Nanobody design against an actinomycete UTRA domain-containing protein

The target is a UTRA domain-containing protein from Actinomycetes.

Target sequence: MTTDAPTGLLHLLSVGKEKELILRVHGTMPAAERLVSWMEQGAVVSLQVSHEGEPGTFTYVVNFRHVVAARFAPYARTRISSF

Starting nanobody, numbered sequentially along the chain: QVQLVESGGGPVEAGGSLRLSCAASGRTSSRNLMAWFRQAPGKEREFLSVLDWSSGAASIADSVKGRFTMSRDPAKITVYLQMNGLKPEDTAVYYCAAATGLPYTELNANNPNLDWGQGTQVTVSS

The two are predicted to dock like this:
């Protein structure tokens, strides 16, 4: 069971950092409301991510208690759809 | 159905060490994450660490980073929590949990998709 392609980029800015951490994420990503909830609750969440140019995915764990900004930028892919 | 059995708890003096074990059995192939939590008296169950079974990579909660280490035995379906520099505040029931981490998993006691062991008591005396 592989999530074949990444779905987009999750941008995270942590307390005290000047640059965003950008995660290339796989699978169905949460809606913006879920991201807000994680930040409000300080949730610890495992994500499936990959690095460009490397095969496979790995587990990346984020503690949203230390995240001051988050956004998900889905890849702008046009898919031919039977729907 | 995954069965999880924790062991290795017990009394220990402050500054001491313990290694907890969690043996998994049953339908383990669908669970790629193993985690440790603890619950001190009167408190909510707290996330401590998670290990990705396929890679062996682990993440440790900030509250215990530097003192606790999670690892696995690849020859058995068993994970460990090595606890060093124990403090009375570490007194709790320690729980092993298993989960499917795809596409993501919230690592909290409220997540109904976690499978839990029965727990093992750790008591740290001063």
């Amino acid at each position: 069971m592989t999530t074949d392609a990444p779905t987009g980029l999750l941008h995270l800015l942590s307390v005290g950092k000047e640059k965003e951490l950008i995660l290339r994420v796989h699978g169905t990503m949460p809606a913006a409301e879920r991201l807000v909830s994680w930040m409000e609750q300080g949730a610890v969440v495992s994500l499936q991510v990959s690095h460009e140019g490397e095969p496979g995915t790995f587990t990346y764990v984020v503690n949203f208690r230390h995240v001051v900004a988050a956004r998900f930028a889905p890849y702008a892919r046009t898919r031919i759809s039977s729907f | 159905q995954v069965q999880l059995v924790e062991s290795g708890g017990g009394p220990v003096e402050a500054g001491g060490s313990l290694r907890l074990s969690c043996a998994a059995s049953g339908r383990t192939s669908s669970r790629n994450l193993m985690a440790w939590f603890r619950q001190a008296p009167g408190k909510e169950r707290e996330f401590l660490s998670v290990l990705d079974w396929s890679s062996g990579a682990a993440s440790i909660a900030d509250s215990v980073k530097g003192r606790f280490t999670m690892s696995r035995d690849p020859a058995k379906i068993t994970v460990y929590l090595q606890m060093n520099g124990l403090k009375p505040e570490d007194t709790a029931v320690y729980y092993c949990a298993a989960a499917t981490g795809l596409p993501y998993t919230e690592l909290n006691a409220n997540n109904p998709n976690l499978d839990w062991g029965q727990g093992t008591q750790v008591t740290v005396s001063s």

All structures and changes in binding described here are computational predictions rather than measurements.

In trial 1, Tyr104Trp is predicted to weaken binding greatly. Tyr104, in the binder's CDR3, rests against target Pro30, Trp38 and Val45 and forms a hydrogen bond with target Arg34. With tryptophan there, the binder has no reliable placement on the target. The larger ring system may not fit the space between these residues, and it also lacks the tyrosine hydroxyl.

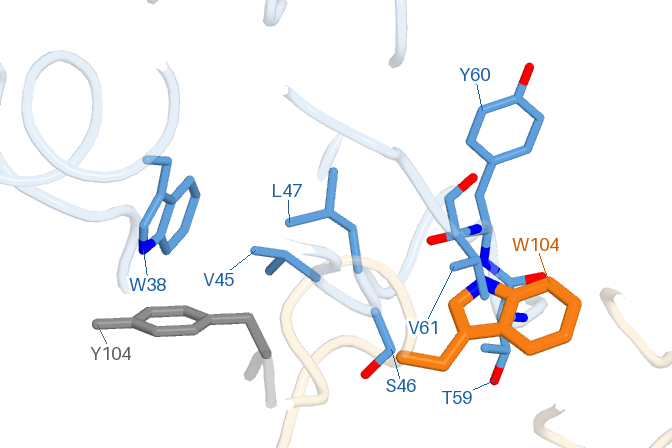
Tyr104Trp overlaid on the earlier pose near target Trp38, Val45 and Leu47, with the old side chain gray, the new one orange and target residues blue. Dashes in these pictures mark polar contacts in a single prediction; the description keeps to bonds found in a majority of the models.

In trial 2, the outcome of Leu33Asp is a large predicted loss in target engagement. Leu33, in CDR1, only grazes target Ser46 and Thr59, yet the aspartate variant finds no convincing binding position. Such light contacts hardly explain the loss. The leucine may support the binder's own loops, a job for which a short, charged side chain is poorly suited.

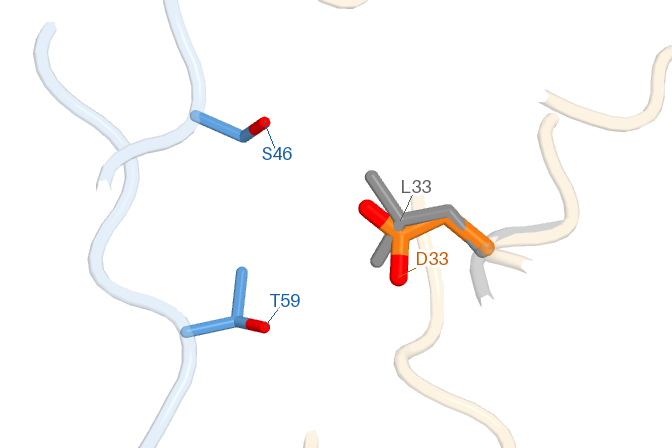
Leu33Asp overlaid on the earlier pose, beside target Ser46 and Thr59.

Trial 3 is Leu33Trp, and the short version is that binding is likely much worse. The light touch on target Ser46 and Thr59 again gives way to an uncertain complex. Tryptophan is hydrophobic but far bulkier than leucine, which suggests that size and shape matter here as well as polarity.

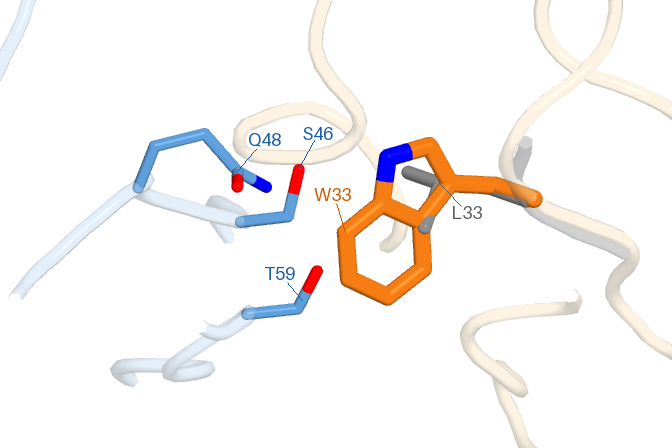
Leu33Trp overlaid on the earlier pose, beside target Ser46, Gln48 and Thr59.

With Leu107Phe in place in trial 4, the binder is predicted to outbind the starting design. Leu107, in CDR3, makes a backbone-to-backbone hydrogen bond with Val44, on a target strand, and lies against that residue. Phenylalanine keeps both interactions and also reaches target Ser46. Its broad, flat ring probably covers more of the strand without disturbing the backbone pairing. This variant becomes the current lead.

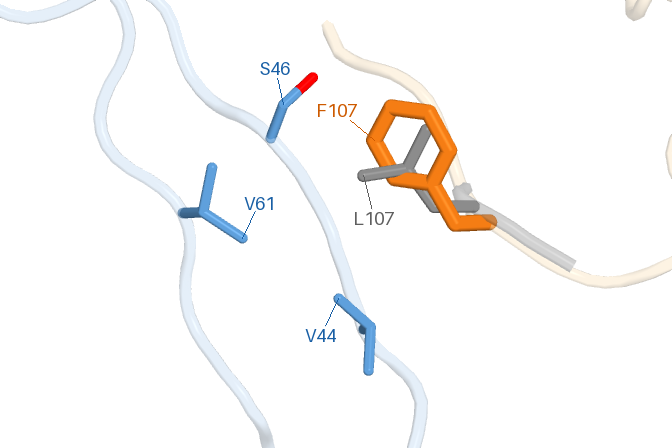
Leu107Phe with target Val44, Ser46 and Val61.

In trial 5, Asn32Leu is expected to weaken binding sharply relative to the current lead. Asn32, in CDR1, sits at the fringe of target Gln48 and Thr59, and the leucine variant cannot be placed with confidence. Putting a hydrocarbon side chain beside these polar residues may be unfavorable in this design, but the original contacts are too faint to establish a cause.

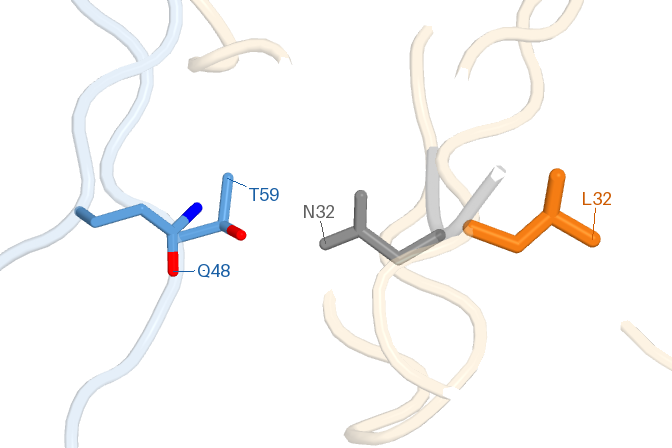
Asn32Leu overlaid on the earlier pose, near target Gln48 and Thr59.

For trial 6, Ala99Pro/Leu102Gly/Thr105Val, the modelled outcome is a large loss in engagement. All three positions are in CDR3. Ala99 has no consistent contact with the target, Leu102 leans on target Gln48, and Thr105 hydrogen-bonds through its backbone to target Ser46. The variant has no dependable pose. Proline restricts the backbone and glycine loosens it, so the loop may change shape, but this trial alone cannot separate the substitutions.

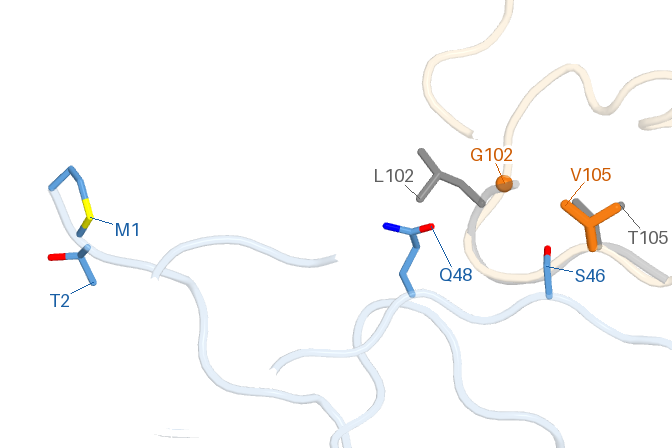
The Leu102Gly and Thr105Val substitutions, with target Met1, Thr2, Ser46 and Gln48.

Trial 7 is Ser30Asp/Leu102Gly/Thr105Val, and in brief, binding is likely better. Position 30, in CDR1, makes no lasting target contact as either residue. Gly102 only skims target Gln48, but the neighboring binder residue Pro103 gains a backbone-to-backbone hydrogen bond with Gln48. Val105 keeps the backbone bonds to target Ser46, so the threonine hydroxyl appears dispensable.

Glycine may let the loop settle closer to the target strand, and valine suits an extended backbone, though no single substitution can be credited. Since both also appear in trial 6, Ala99Pro is the likeliest source of that loss, unless Asp30 is compensating here. All three substitutions of trial 7 are carried into the current lead.

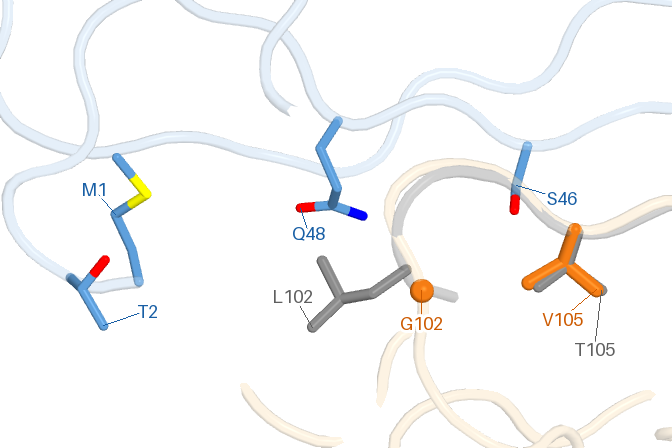
Leu102Gly and Thr105Val shown with target Ser46, Gln48, Met1 and Thr2.

With Asp52Asn in trial 8, the modelled binder falls far short of the current lead. Asp52, in CDR2, both hydrogen-bonds to target Thr59 and fits closely against it. Asparagine retains a hydrogen bond but loses the close fit. The two side chains are nearly the same size, so the result may reflect the lost charge, since a carboxylate generally accepts a hydrogen bond from a hydroxyl more strongly than an amide does.

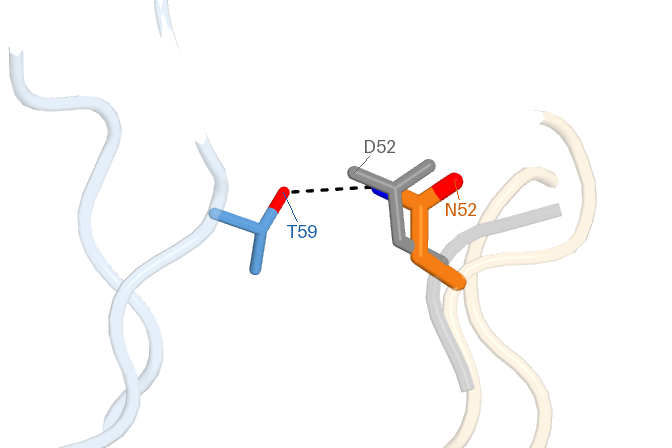
Asp52Asn beside target Thr59.

In trial 9, Gly102Gln/Pro103Thr/Val105Leu is predicted to weaken binding. Gln102 makes no more contact with target Gln48 than glycine does. Thr103 gives up proline's contact with target Gly27 and its backbone bond to Gln48, and instead hydrogen-bonds to the backbone of target Thr28, which binder Tyr104 now also touches. Leu105 stays paired with target Ser46 but loses part of the backbone bonding there. CDR3 seems to trade some of its hold on the strand for contact with the adjacent target loop, though the share of each substitution is unknown.

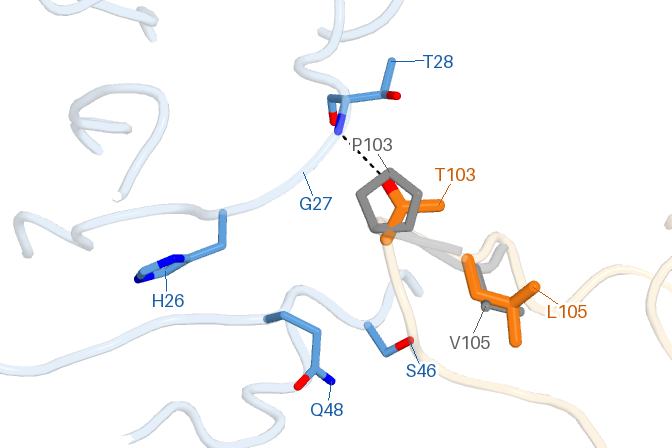
Pro103Thr and Val105Leu with target Gly27, Thr28, Ser46 and Gln48.

The computed outcome of trial 10, Tyr104Thr, is a large drop in engagement. In the current lead, Tyr104 spans target Pro30, Trp38 and Val45. Threonine still meets Trp38 and picks up target Leu47, while binder Pro103 settles against target Gln48, but the contacts with Pro30 and Val45 disappear. A small side chain probably cannot fill this largely hydrophobic site. Together with trial 1, this points to a pocket that suits a ring of about tyrosine's size.

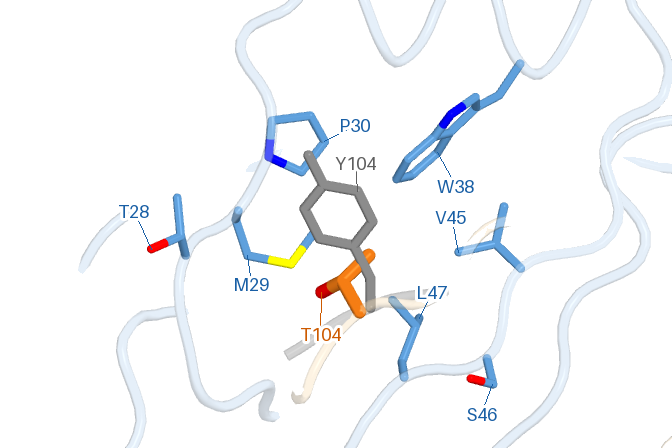
Tyr104Thr with target Pro30, Trp38, Val45 and Leu47.

Trial 11 is Leu33His/Pro103Thr/Tyr104Phe, which in short is likely to bind much worse. The substitutions affect the light contact of Leu33 with target Ser46 and Thr59, the hold of Pro103 on target Gly27 and Gln48, and the ring in the Trp38 pocket. No trustworthy complex emerges. Given the earlier results at position 33, histidine could be enough to explain this, so the trial says little about phenylalanine at 104.

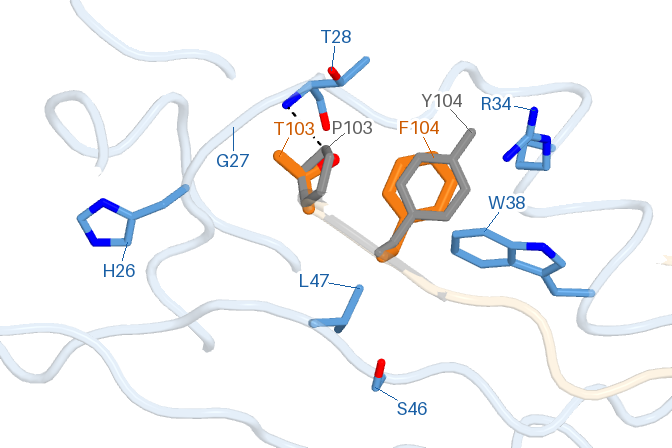
Pro103Thr and Tyr104Phe with target Thr28, Arg34, Trp38 and Leu47.

With Asp52Ile/Pro103Ile/Phe107Leu in trial 12, the binder is predicted to underperform the current lead by a wide margin. It also adopts a different pose. Ile52 lies against target Val44 instead of bonding to Thr59. Ile103 leaves target Gly27 and Gln48 for Ser14 and His66, with a backbone bond to Asn63. Leu107 pairs with the backbone of target Thr59 instead of Val44 and touches Thr59 and Val61. Changing several anchors at once, including the polar one at position 52, plausibly removes what favors the original arrangement, and the new contacts do not appear to compensate.

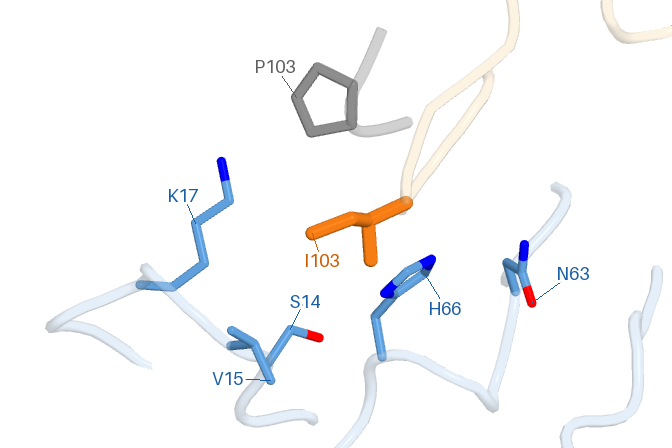
Pro103Ile, with the earlier binder overlaid on the variant's pose, near target Ser14, Asn63 and His66.

In trial 13, Pro103Met is expected to weaken binding substantially. The proline's contact with target Gly27 and its backbone bond to Gln48 are both lost, and methionine merely brushes target Thr28, Ser46 and Gln48. A long, flexible side chain seems a poor fit between the target's loop and strand, and it supplies no hydrogen bond to replace the missing one.

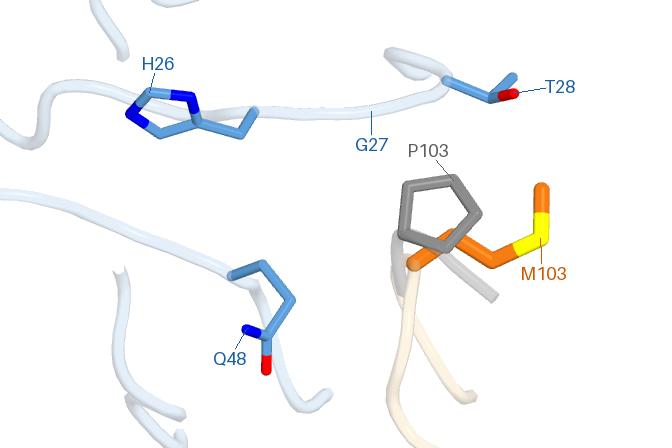
Pro103Met with target His26, Gly27, Thr28 and Gln48.

For trial 14, Asp52Gly/Tyr104Phe/Phe107Asp, the predicted outcome is a severe loss of engagement. The model cannot settle on a pose. Gly52 has no side chain to offer target Thr59, Phe104 removes the hydroxyl from the ring beside target Trp38, and Asp107 puts a charge where a hydrophobic ring covered target Val44. The changes at 52 and 107 are chemically the harshest, but none of the three is tested alone.

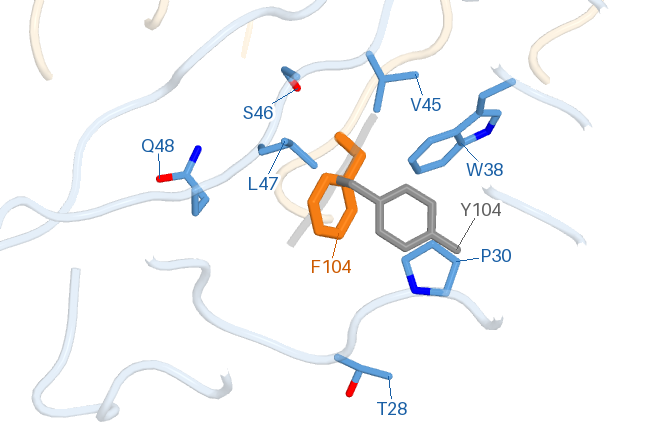
Tyr104Phe overlaid on the earlier pose, among target Pro30, Trp38, Val45 and Leu47.

Trial 15 is Asn32Leu/Ser54Arg/Thr100Glu, and the short version is likely better binding. These positions, in CDR1, CDR2 and CDR3 respectively, have no persistent target contact before or after the change. At the interface, binder Tyr104 loses its contact with target Val45, so the contacts do not explain the gain. An indirect effect on loop shape or surface charge is possible.

Asn32Leu alone gives a large predicted loss in trial 5, where the asparagine still grazes the target. Its effect therefore seems to depend on the surrounding sequence, including the changes from trial 7 and its two partners here. All three substitutions join the current lead.

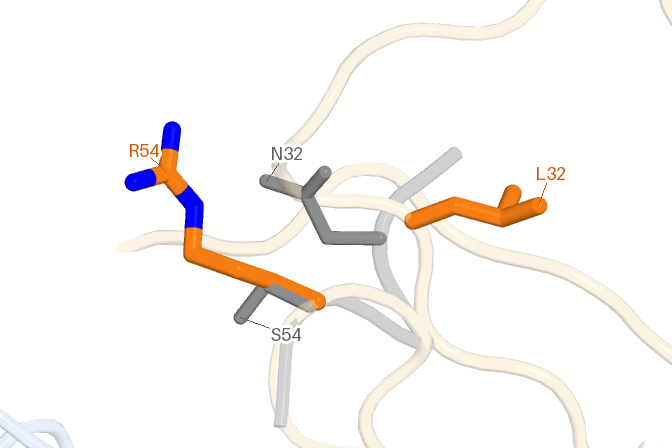
Asn32Leu and Ser54Arg, with no target residue near enough to be drawn.

With Pro103Ser in trial 16, predicted binding roughly matches that of the current lead. Serine loses the contact with target Gly27 and the backbone bond to Gln48, but it hydrogen-bonds to the backbone of target Thr28, while binder Tyr104 gains contact with target Thr28 and Val45. The exchange appears about even, suggesting that a small polar residue can compensate where methionine cannot. Threonine makes the same kind of bond in trial 9, so that loss may owe more to the accompanying substitutions or to threonine's extra methyl group. The current lead keeps Pro103.

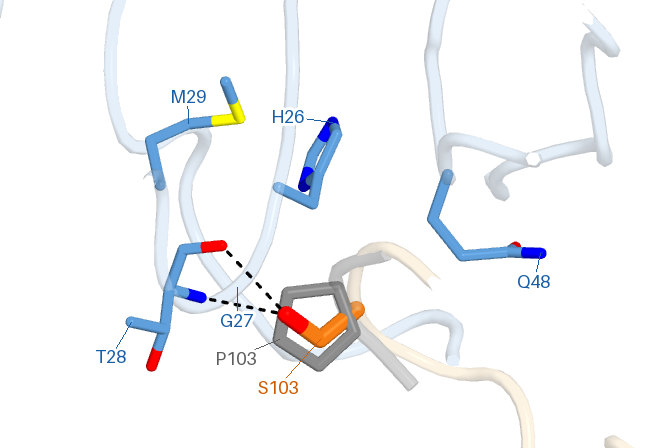
Pro103Ser with target Gly27, Thr28, Met29 and Gln48.

In trial 17, Leu33Arg is predicted to weaken binding greatly. Leu33 still only skims target Ser46 and Thr59, and with arginine the binder has no well-defined position. Acidic, basic and bulky aromatic replacements all fare badly here, consistent with a need for a medium-sized hydrophobic side chain that supports the binding surface.

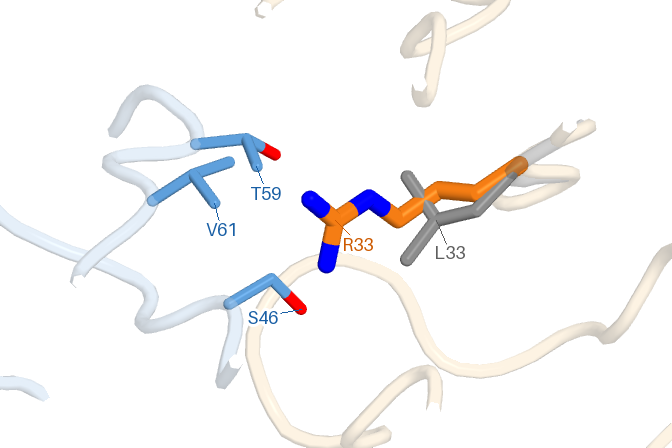
Leu33Arg overlaid on the earlier pose, near target Ser46, Thr59 and Val61.

The best design overall is the one from trial 15, carrying Ser30Asp/Asn32Leu/Ser54Arg/Thr100Glu/Leu102Gly/Thr105Val/Leu107Phe. It is predicted to bind far better than the starting nanobody, and its interface is modelled with confidence.

Final sequence: QVQLVESGGGPVEAGGSLRLSCAASGRTSDRLLMAWFRQAPGKEREFLSVLDWRSGAASIADSVKGRFTMSRDPAKITVYLQMNGLKPEDTAVYYCAAAEGGPYVEFNANNPNLDWGQGTQVTVSS

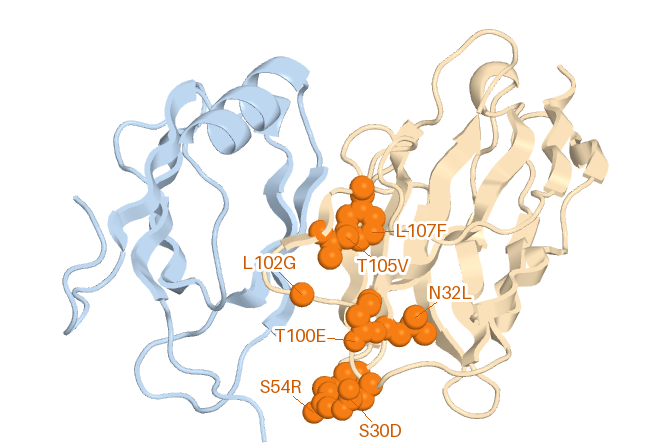
The whole final complex, with the target pale blue, the binder pale orange and side chains that differ from the start shown as orange spheres.

The predictions favor a binder whose CDR3 runs along the target strand from Val44 to Gln48, with backbone hydrogen bonds from binder Phe107 to Val44, Val105 to Ser46 and Pro103 to Gln48. Position 107 does best with an aromatic ring over Val44, valine suits 105 alongside glycine at 102, and 103 accepts proline or serine. Binder Tyr104 fills the site formed by target Met29, Pro30 and Trp38. Next to it, binder Glu106 forms a salt bridge with target Arg34 and a hydrogen bond with Trp38, which suggests keeping an acid there, although no trial varies it.

Outside CDR3, the predictions favor Asp52 against target Thr59 and leucine at binder position 33. Binder Phe47 covers target Val44, binder Val50 and Ser59 meet target Val61, and binder Asp62 hydrogen-bonds to target His66, all likewise untested. The changes to avoid are a much larger or smaller residue at 104, a long side chain at 103, loss of the carboxylate at 52, charge or bulk at 33, and probably proline at 99. Positions with little or no target contact can shift predicted binding in either direction, so they are best judged together with the rest of the sequence.